User: I'm looking at a nanobody designed against an EfeO-type cupredoxin-like domain-containing protein from Micrococcaceae.

Target: MKAIQARAALPLTAALLLVGCASGGGSPGASTAQGTATASATATETTTATTAGAAITIKDFDYGAPLTVAPGAVVTVTNKDTAGHTVTVDDGSAFDVNVRGNGGTATFTAPSLPGTYPYHCTYHPNMHGTLTVK

Starting design: QVQLVEYGGGSVQAGGYLRLSCVASGSTSSIIITGWYRQAPGKERELVASITSGGSTNYADSVKGRFTISRDNAKNTVYLQMNSLKPEDTAVYYCAADSRSLPGKLYWGQGTQVTVSS

Structure prediction before any mutation:
Amino acid sequence: MKAIQARAALPLTAALLLVGCASGGGSPGASTAQGTATASATATETTTATTAGAAITIKDFDYGAPLTVAPGAVVTVTNKDTAGHTVTVDDGSAFDVNVRGNGGTATFTAPSLPGTYPYHCTYHPNMHGTLTVK
Amino acid sequence: QVQLVEYGGGSVQAGGYLRLSCVASGSTSSIIITGWYRQAPGKERELVASITSGGSTNYADSVKGRFTISRDNAKNTVYLQMNSLKPEDTAVYYCAADSRSLPGKLYWGQGTQVTVSS
């Protein structure tokens, strides 16, 4: 829904979003209307999910492409499978998060020391991914 | 808070060896990775080796096969055994710790000088 103008018509309501947990708090309510930008050709088709360079989307028992992040970045994991999954570093304790199925999300903080950090799902040992910090 | 103190630096001839120690104190259970960095005069600080809390290690290509990082959890100490030292290993060596308590940054020791003469 991108129409712009109707600010009042924004039943942001939904906003109530108090459930806006989705955005990780990006809009504290009053939605500080992020950017309230208005539609444009370029739209914010924020396809530039470039920023989403700090995101893992799990689907079909697969973590997707290897991810590279900055030291200490907050990584958001979204699980689109119905089964639960984890993102668990293979060795050590740098990160270990459980992500509920059916669209559940969780976050973790990437290591601050640069390096390559393989990880897996503790429920499904054949699921593997790699996080690179640089 | 975490404090790190390095020990073991000194001068040796090329081909020699040294062992550095990094002793951690404070909230040491929050440390997830410890690393050794070095900085030669006029150069940027570079990672030499690291070890995770689970024991996995990583090394810079320039030191693989010559340096070994290890740790003793009971003593909160991480070691860097440096063998077959070369003059280009001359640098100040710093211990660094990645701790959950300081995301995005590292705790640093004061550094210890290593000098390798030809």

How does it sit?

Expert: The structures and binding effects here are all computed, not measured. Numbering runs sequentially along each chain, without an antibody scheme.

The nanobody sits mainly on two target loops. In CDR1, I32 rests on target A94, and I33 on a hydrophobic patch of target P111, L113 and Y117. In CDR2, S53 and S56 hydrogen-bond to target S93 and D91, respectively. In CDR3, D98 and L106 meet target S112 and L113, while G104 hydrogen-bonds to target S112 and R100 to the backbone of target S93.

User: The first step edits the binder residue on that patch. What does I33M do to the strength of the complex?

Expert: It's predicted to weaken it, so the starting design remains the current lead. No reliable binding pose emerges. Flexible methionine may fit the patch less snugly than branched isoleucine.

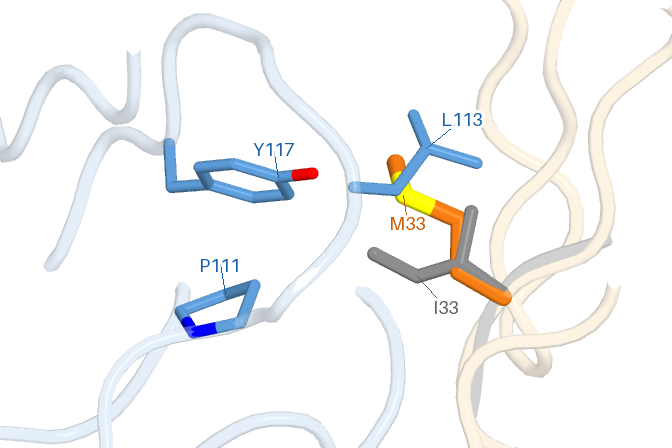
I33M beside target P111, L113 and Y117, with the old side chain gray, the new one orange and target residues blue. Only one of the repeated predictions is pictured each time, with dashes for its possible hydrogen bonds; the discussion ignores those that don't recur across predictions.

User: S56 lies against target D91, hydrogen-bonding through both backbone and side chain. Is S56N something I'd regret ordering?

Expert: Probably; predicted binding gets worse, and the variant can't be placed with confidence. The longer amide may not fit where a small hydroxyl meets the aspartate.

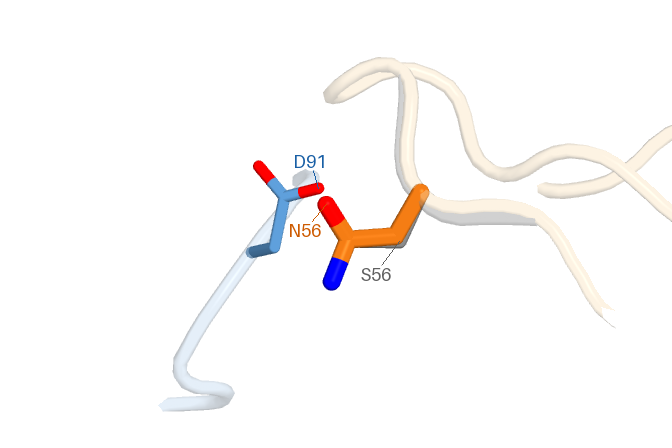
S56N beside target D91.

User: I32 touches target A94, and S53 bonds to target S93. Would I32V+S53R bind weaker than the current lead, or stronger?

Expert: Stronger, the prediction says, so it becomes the current lead. The pose shifts: V32 rests on target S93 and A94, while R53 only grazes S93. Binder D98 stops packing against target L113, and binder G104 loses its bond to target S112. The smaller valine may let the loops settle together, but neither edit can be credited alone.

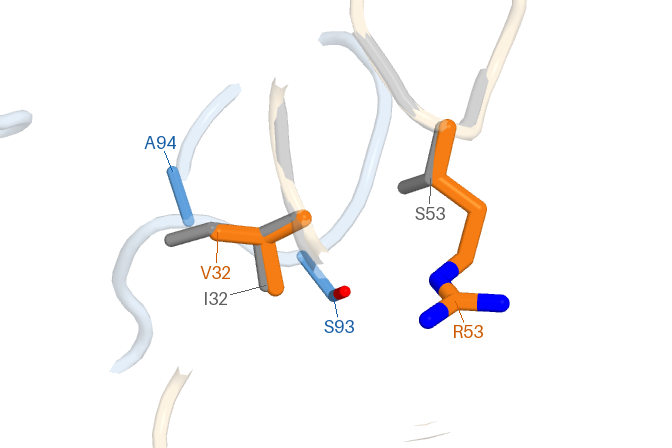
I32V+S53R with target S93 and A94.

User: P103 in CDR3 just brushes target T109. What does P103S do to the complex?

Expert: It greatly weakens predicted binding and leaves no dependable pose. So faint a contact doesn't explain that; proline's rigid ring may be holding CDR3 in shape.

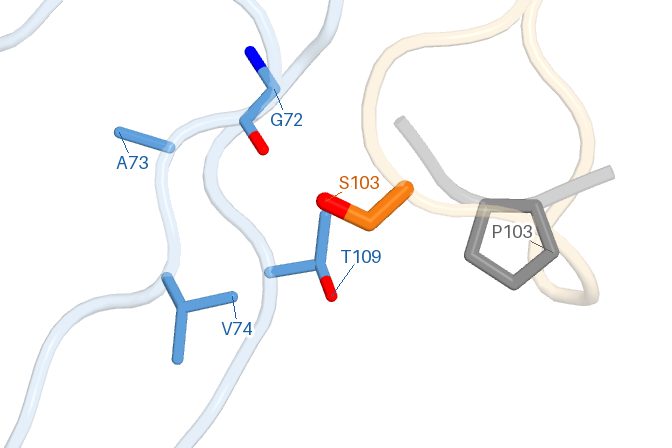
P103S near target G72, A73, V74 and T109.

User: S101, also in CDR3, makes no consistent contact with the target. Would I regret ordering S101L?

Expert: Not really; computed binding is about the same, though the edit isn't kept. The pose shifts, and binder Y37 loses contact with target L113. Leucine finds no steady partner either, so its hydrophobic surface probably goes unused.

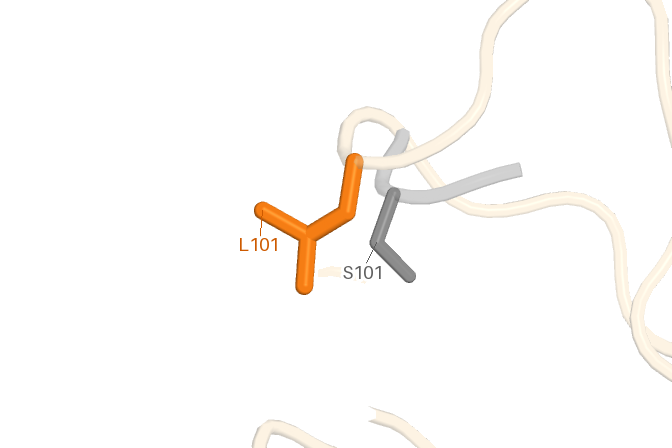
S101L, with no target residue close enough to draw.

User: T52 in CDR2 hydrogen-bonds to target D91, and P103 brushes target T109. Would T52I+P103A bind weaker or stronger?

Expert: It's expected to bind far weaker, with no trustworthy pose. Losing the proline again is a plausible cause, but this step can't separate the two edits.

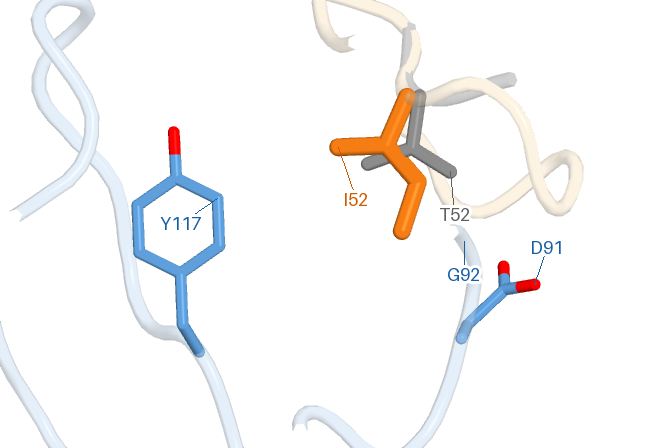
The T52I edit beside target D91, G92 and Y117.

User: T52L alone also removes the hydroxyl that bonds to target D91. What does it do to the strength of the complex?

Expert: It strengthens the modelled complex and joins the current lead. L52 presses against target D91 and Y117, and in the shifted pose the backbones of binder G54 and G55 both hydrogen-bond to D91. Leucine seems to gain hydrophobic contact with the tyrosine while the backbone takes over the lost hydroxyl's job.

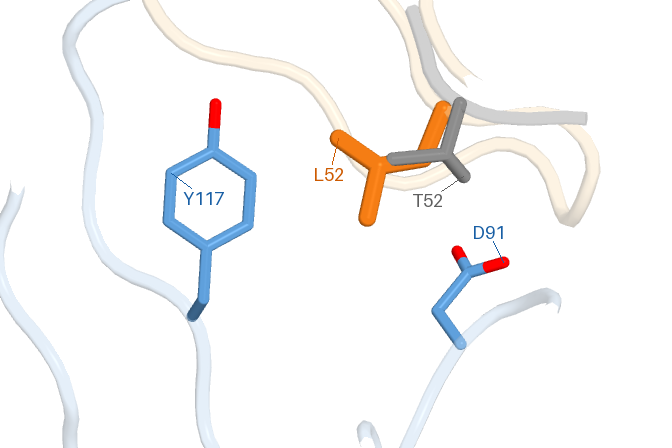
T52L with target D91 and Y117.

User: K105 in CDR3 hydrogen-bonds through its backbone to target S112. Is K105G an order I'd regret?

Expert: Probably; computed binding drops. The backbone bond survives, but the pose shifts. Glycine may leave the loop too flexible.

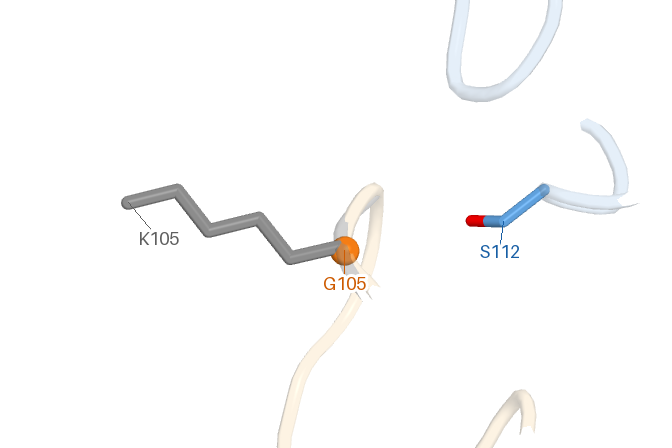
K105G beside target S112.

User: Binder R53 now only grazes target D91. Would R53I bind weaker or stronger than the current lead?

Expert: Stronger, by prediction, and the edit is carried forward. The pose shifts, with I53 lightly touching target D91 and G92. Those contacts don't explain the gain. Perhaps a shorter, less flexible side chain helps CDR2 settle.

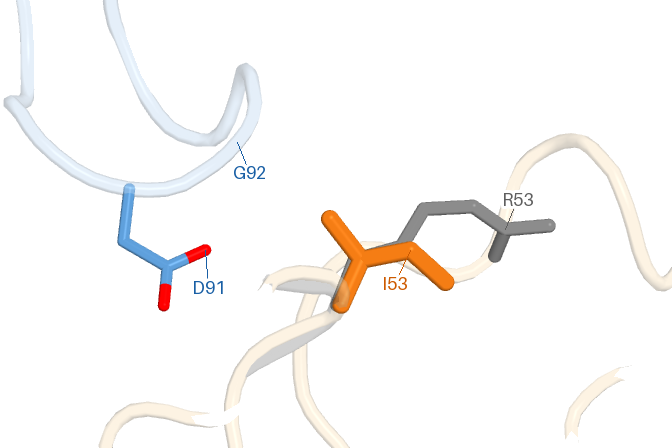
R53I near target D91 and G92.

User: Binder I33 still sits on target P111, L113 and Y117. What does I33V do to the complex?

Expert: It weakens the modelled complex sharply. V33 keeps L113 and Y117 but no longer reaches P111, and binder N58 loses a hydrogen bond to the backbone of target T116. One carbon shorter, valine apparently underfills the patch.

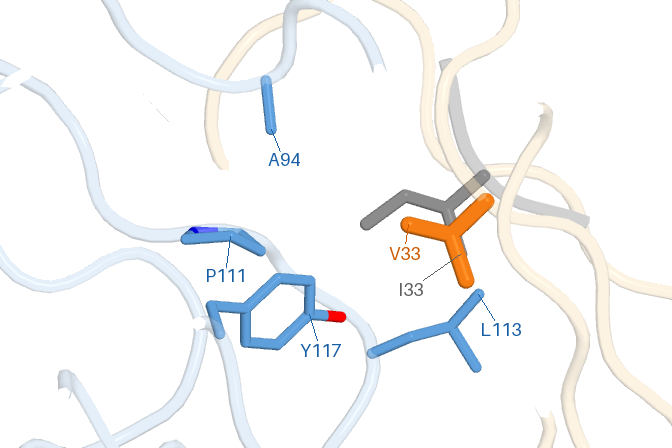
I33V among target A94, P111, L113 and Y117.

User: Binder L52 rests on target D91 and Y117. Would I regret going back with L52T?

Expert: Probably; predicted binding gets much worse. T52 regains its bond to target D91, and binder V32 picks up target S93, while binder N58 bonds to the target backbone at P114 instead of T116. Position 52 no longer packs against target Y117, which suggests that leucine's packing is worth more than threonine's hydrogen bond.

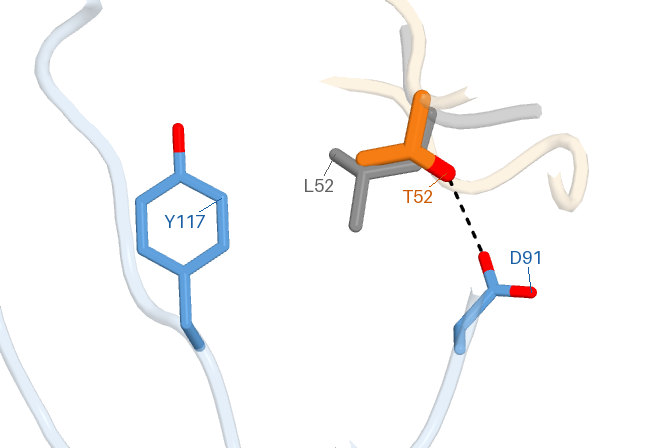
L52T with target D91 and Y117.

User: K105 still has its backbone bond to target S112. With I53 now in the binder, would K105G bind weaker or stronger?

Expert: Far weaker, as computed. The bond persists, but the binder adopts a different pose. Again, a loosened CDR3 is a likelier cause than a missing contact.

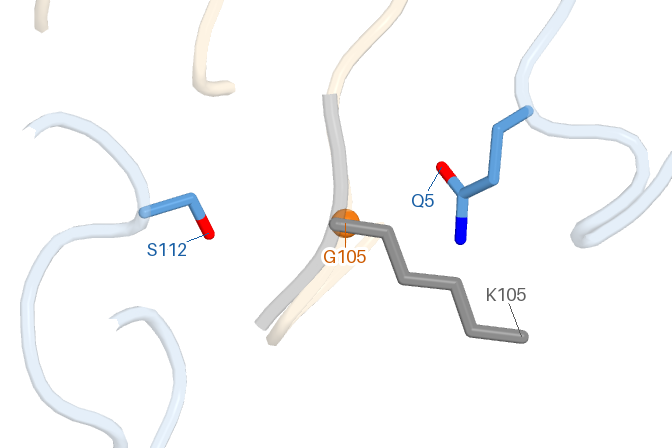
K105G with target Q5 and S112.

User: G35 in CDR1 makes glancing contact with target L113. What does G35S do to binding strength?

Expert: It's predicted to cut it severely, and no convincing pose remains. There may be no room for even a small side chain where that leucine approaches.

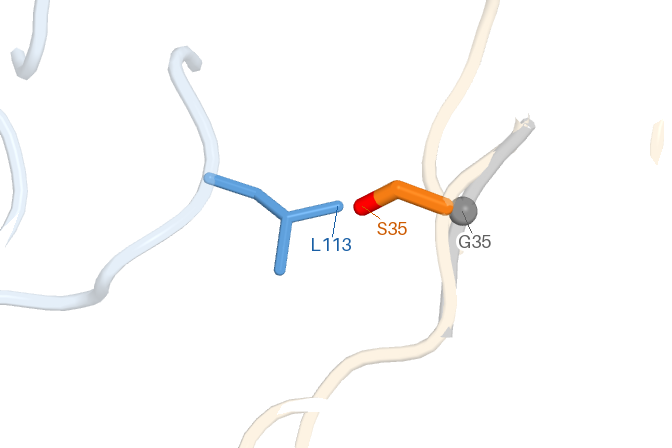
G35S beside target L113.

User: Back to the binder residue on target P111, L113 and Y117. Is I33D something I'd regret ordering?

Expert: Probably; expected binding is far worse, and the binder's placement becomes uncertain. Burying a charge against hydrophobic side chains is costly, and aspartate likely gives up isoleucine's packing too.

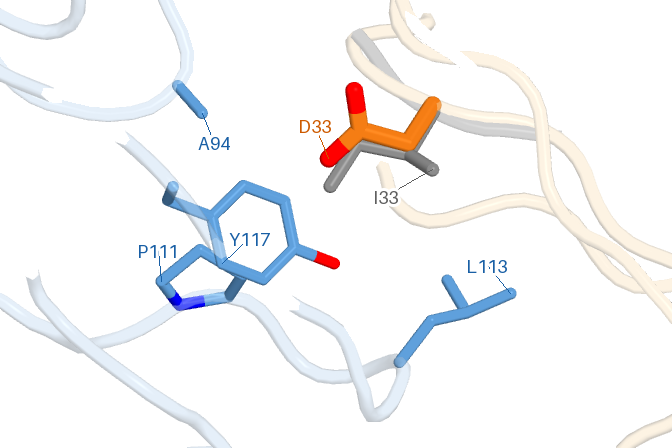
I33D among target A94, P111, L113 and Y117.

User: Binder D98 lies against target S112 and hydrogen-bonds to its backbone. Would D98N bind weaker or stronger?

Expert: Much weaker in the prediction, with no reliable pose. Asparagine is similar in size, but it loses the charge and trades an acceptor oxygen for a donor group. The target backbone there probably favors a carboxylate.

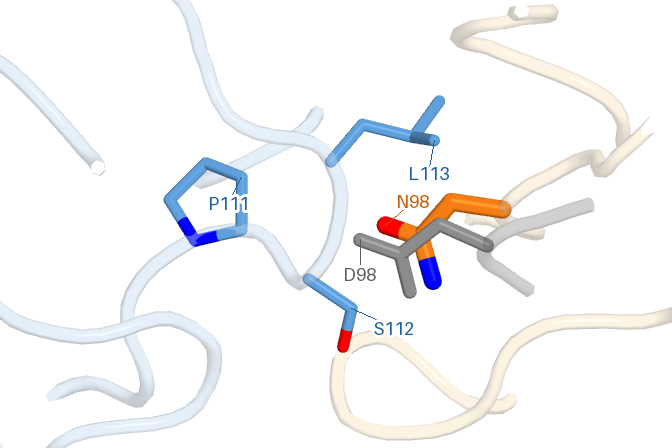
D98N near target P111, S112 and L113.

User: G55 in CDR2 bonds through its backbone to target D91. What does G55W do to the complex?

Expert: It greatly weakens computed binding. W55 only skims D91, without that bond, and binder N58 loses its hold on target G115 and T116. The turn may need glycine's backbone freedom, or it may lack room for tryptophan.

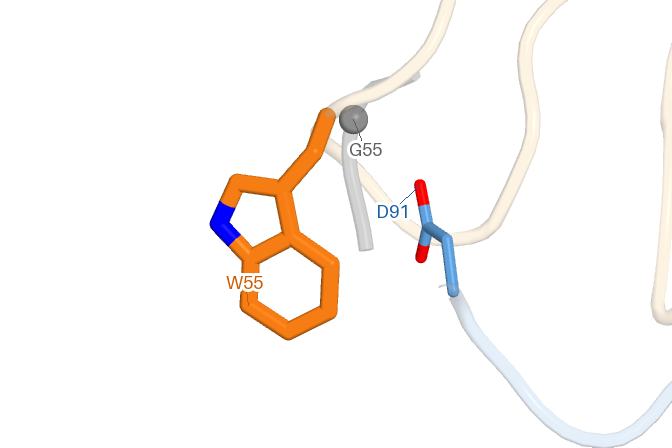
G55W beside target D91.

User: Which design comes out best overall?

Expert: The one carrying I32V+T52L+S53I relative to the start. It's predicted to bind far better than the starting design, though confidence in its modelled interface is only moderate.

Final design: QVQLVEYGGGSVQAGGYLRLSCVASGSTSSIVITGWYRQAPGKERELVASILIGGSTNYADSVKGRFTISRDNAKNTVYLQMNSLKPEDTAVYYCAADSRSLPGKLYWGQGTQVTVSS

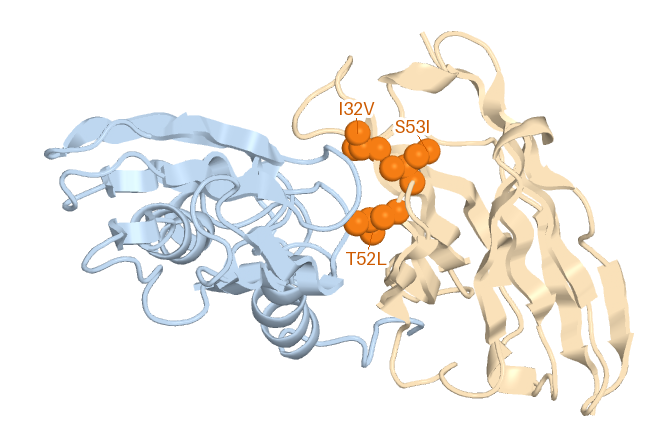
The whole final complex, with the target pale blue, the binder pale orange and side chains that differ from the start as orange spheres.

User: So what does this target want from a binder?

Expert: The predictions favor closely fitted hydrophobic contact flanked by hydrogen bonds. On target P111, L113 and Y117, binder I33 does better than methionine, valine or aspartate. Binder Y37 and L106 also cover target L113, and binder L47 meets target P114, though none of those three is tested by an edit.

Around target D91, they favor leucine at binder position 52, reaching target Y117, followed by small residues at G54, G55 and S56 that offer backbone hydrogen bonds. Binder N58's bond to target T116 may help too, since several weaker variants lose it. At target S112, they favor the carboxylate of binder D98. Isoleucine beats arginine at binder position 53 for unclear reasons, and V32 is supported only as part of a pair.

The predictions argue against adding side chains at binder G35 or G55, enlarging S56, replacing P103 or putting glycine at 105. Even residues that scarcely meet the target can matter, probably by shaping the loops that do.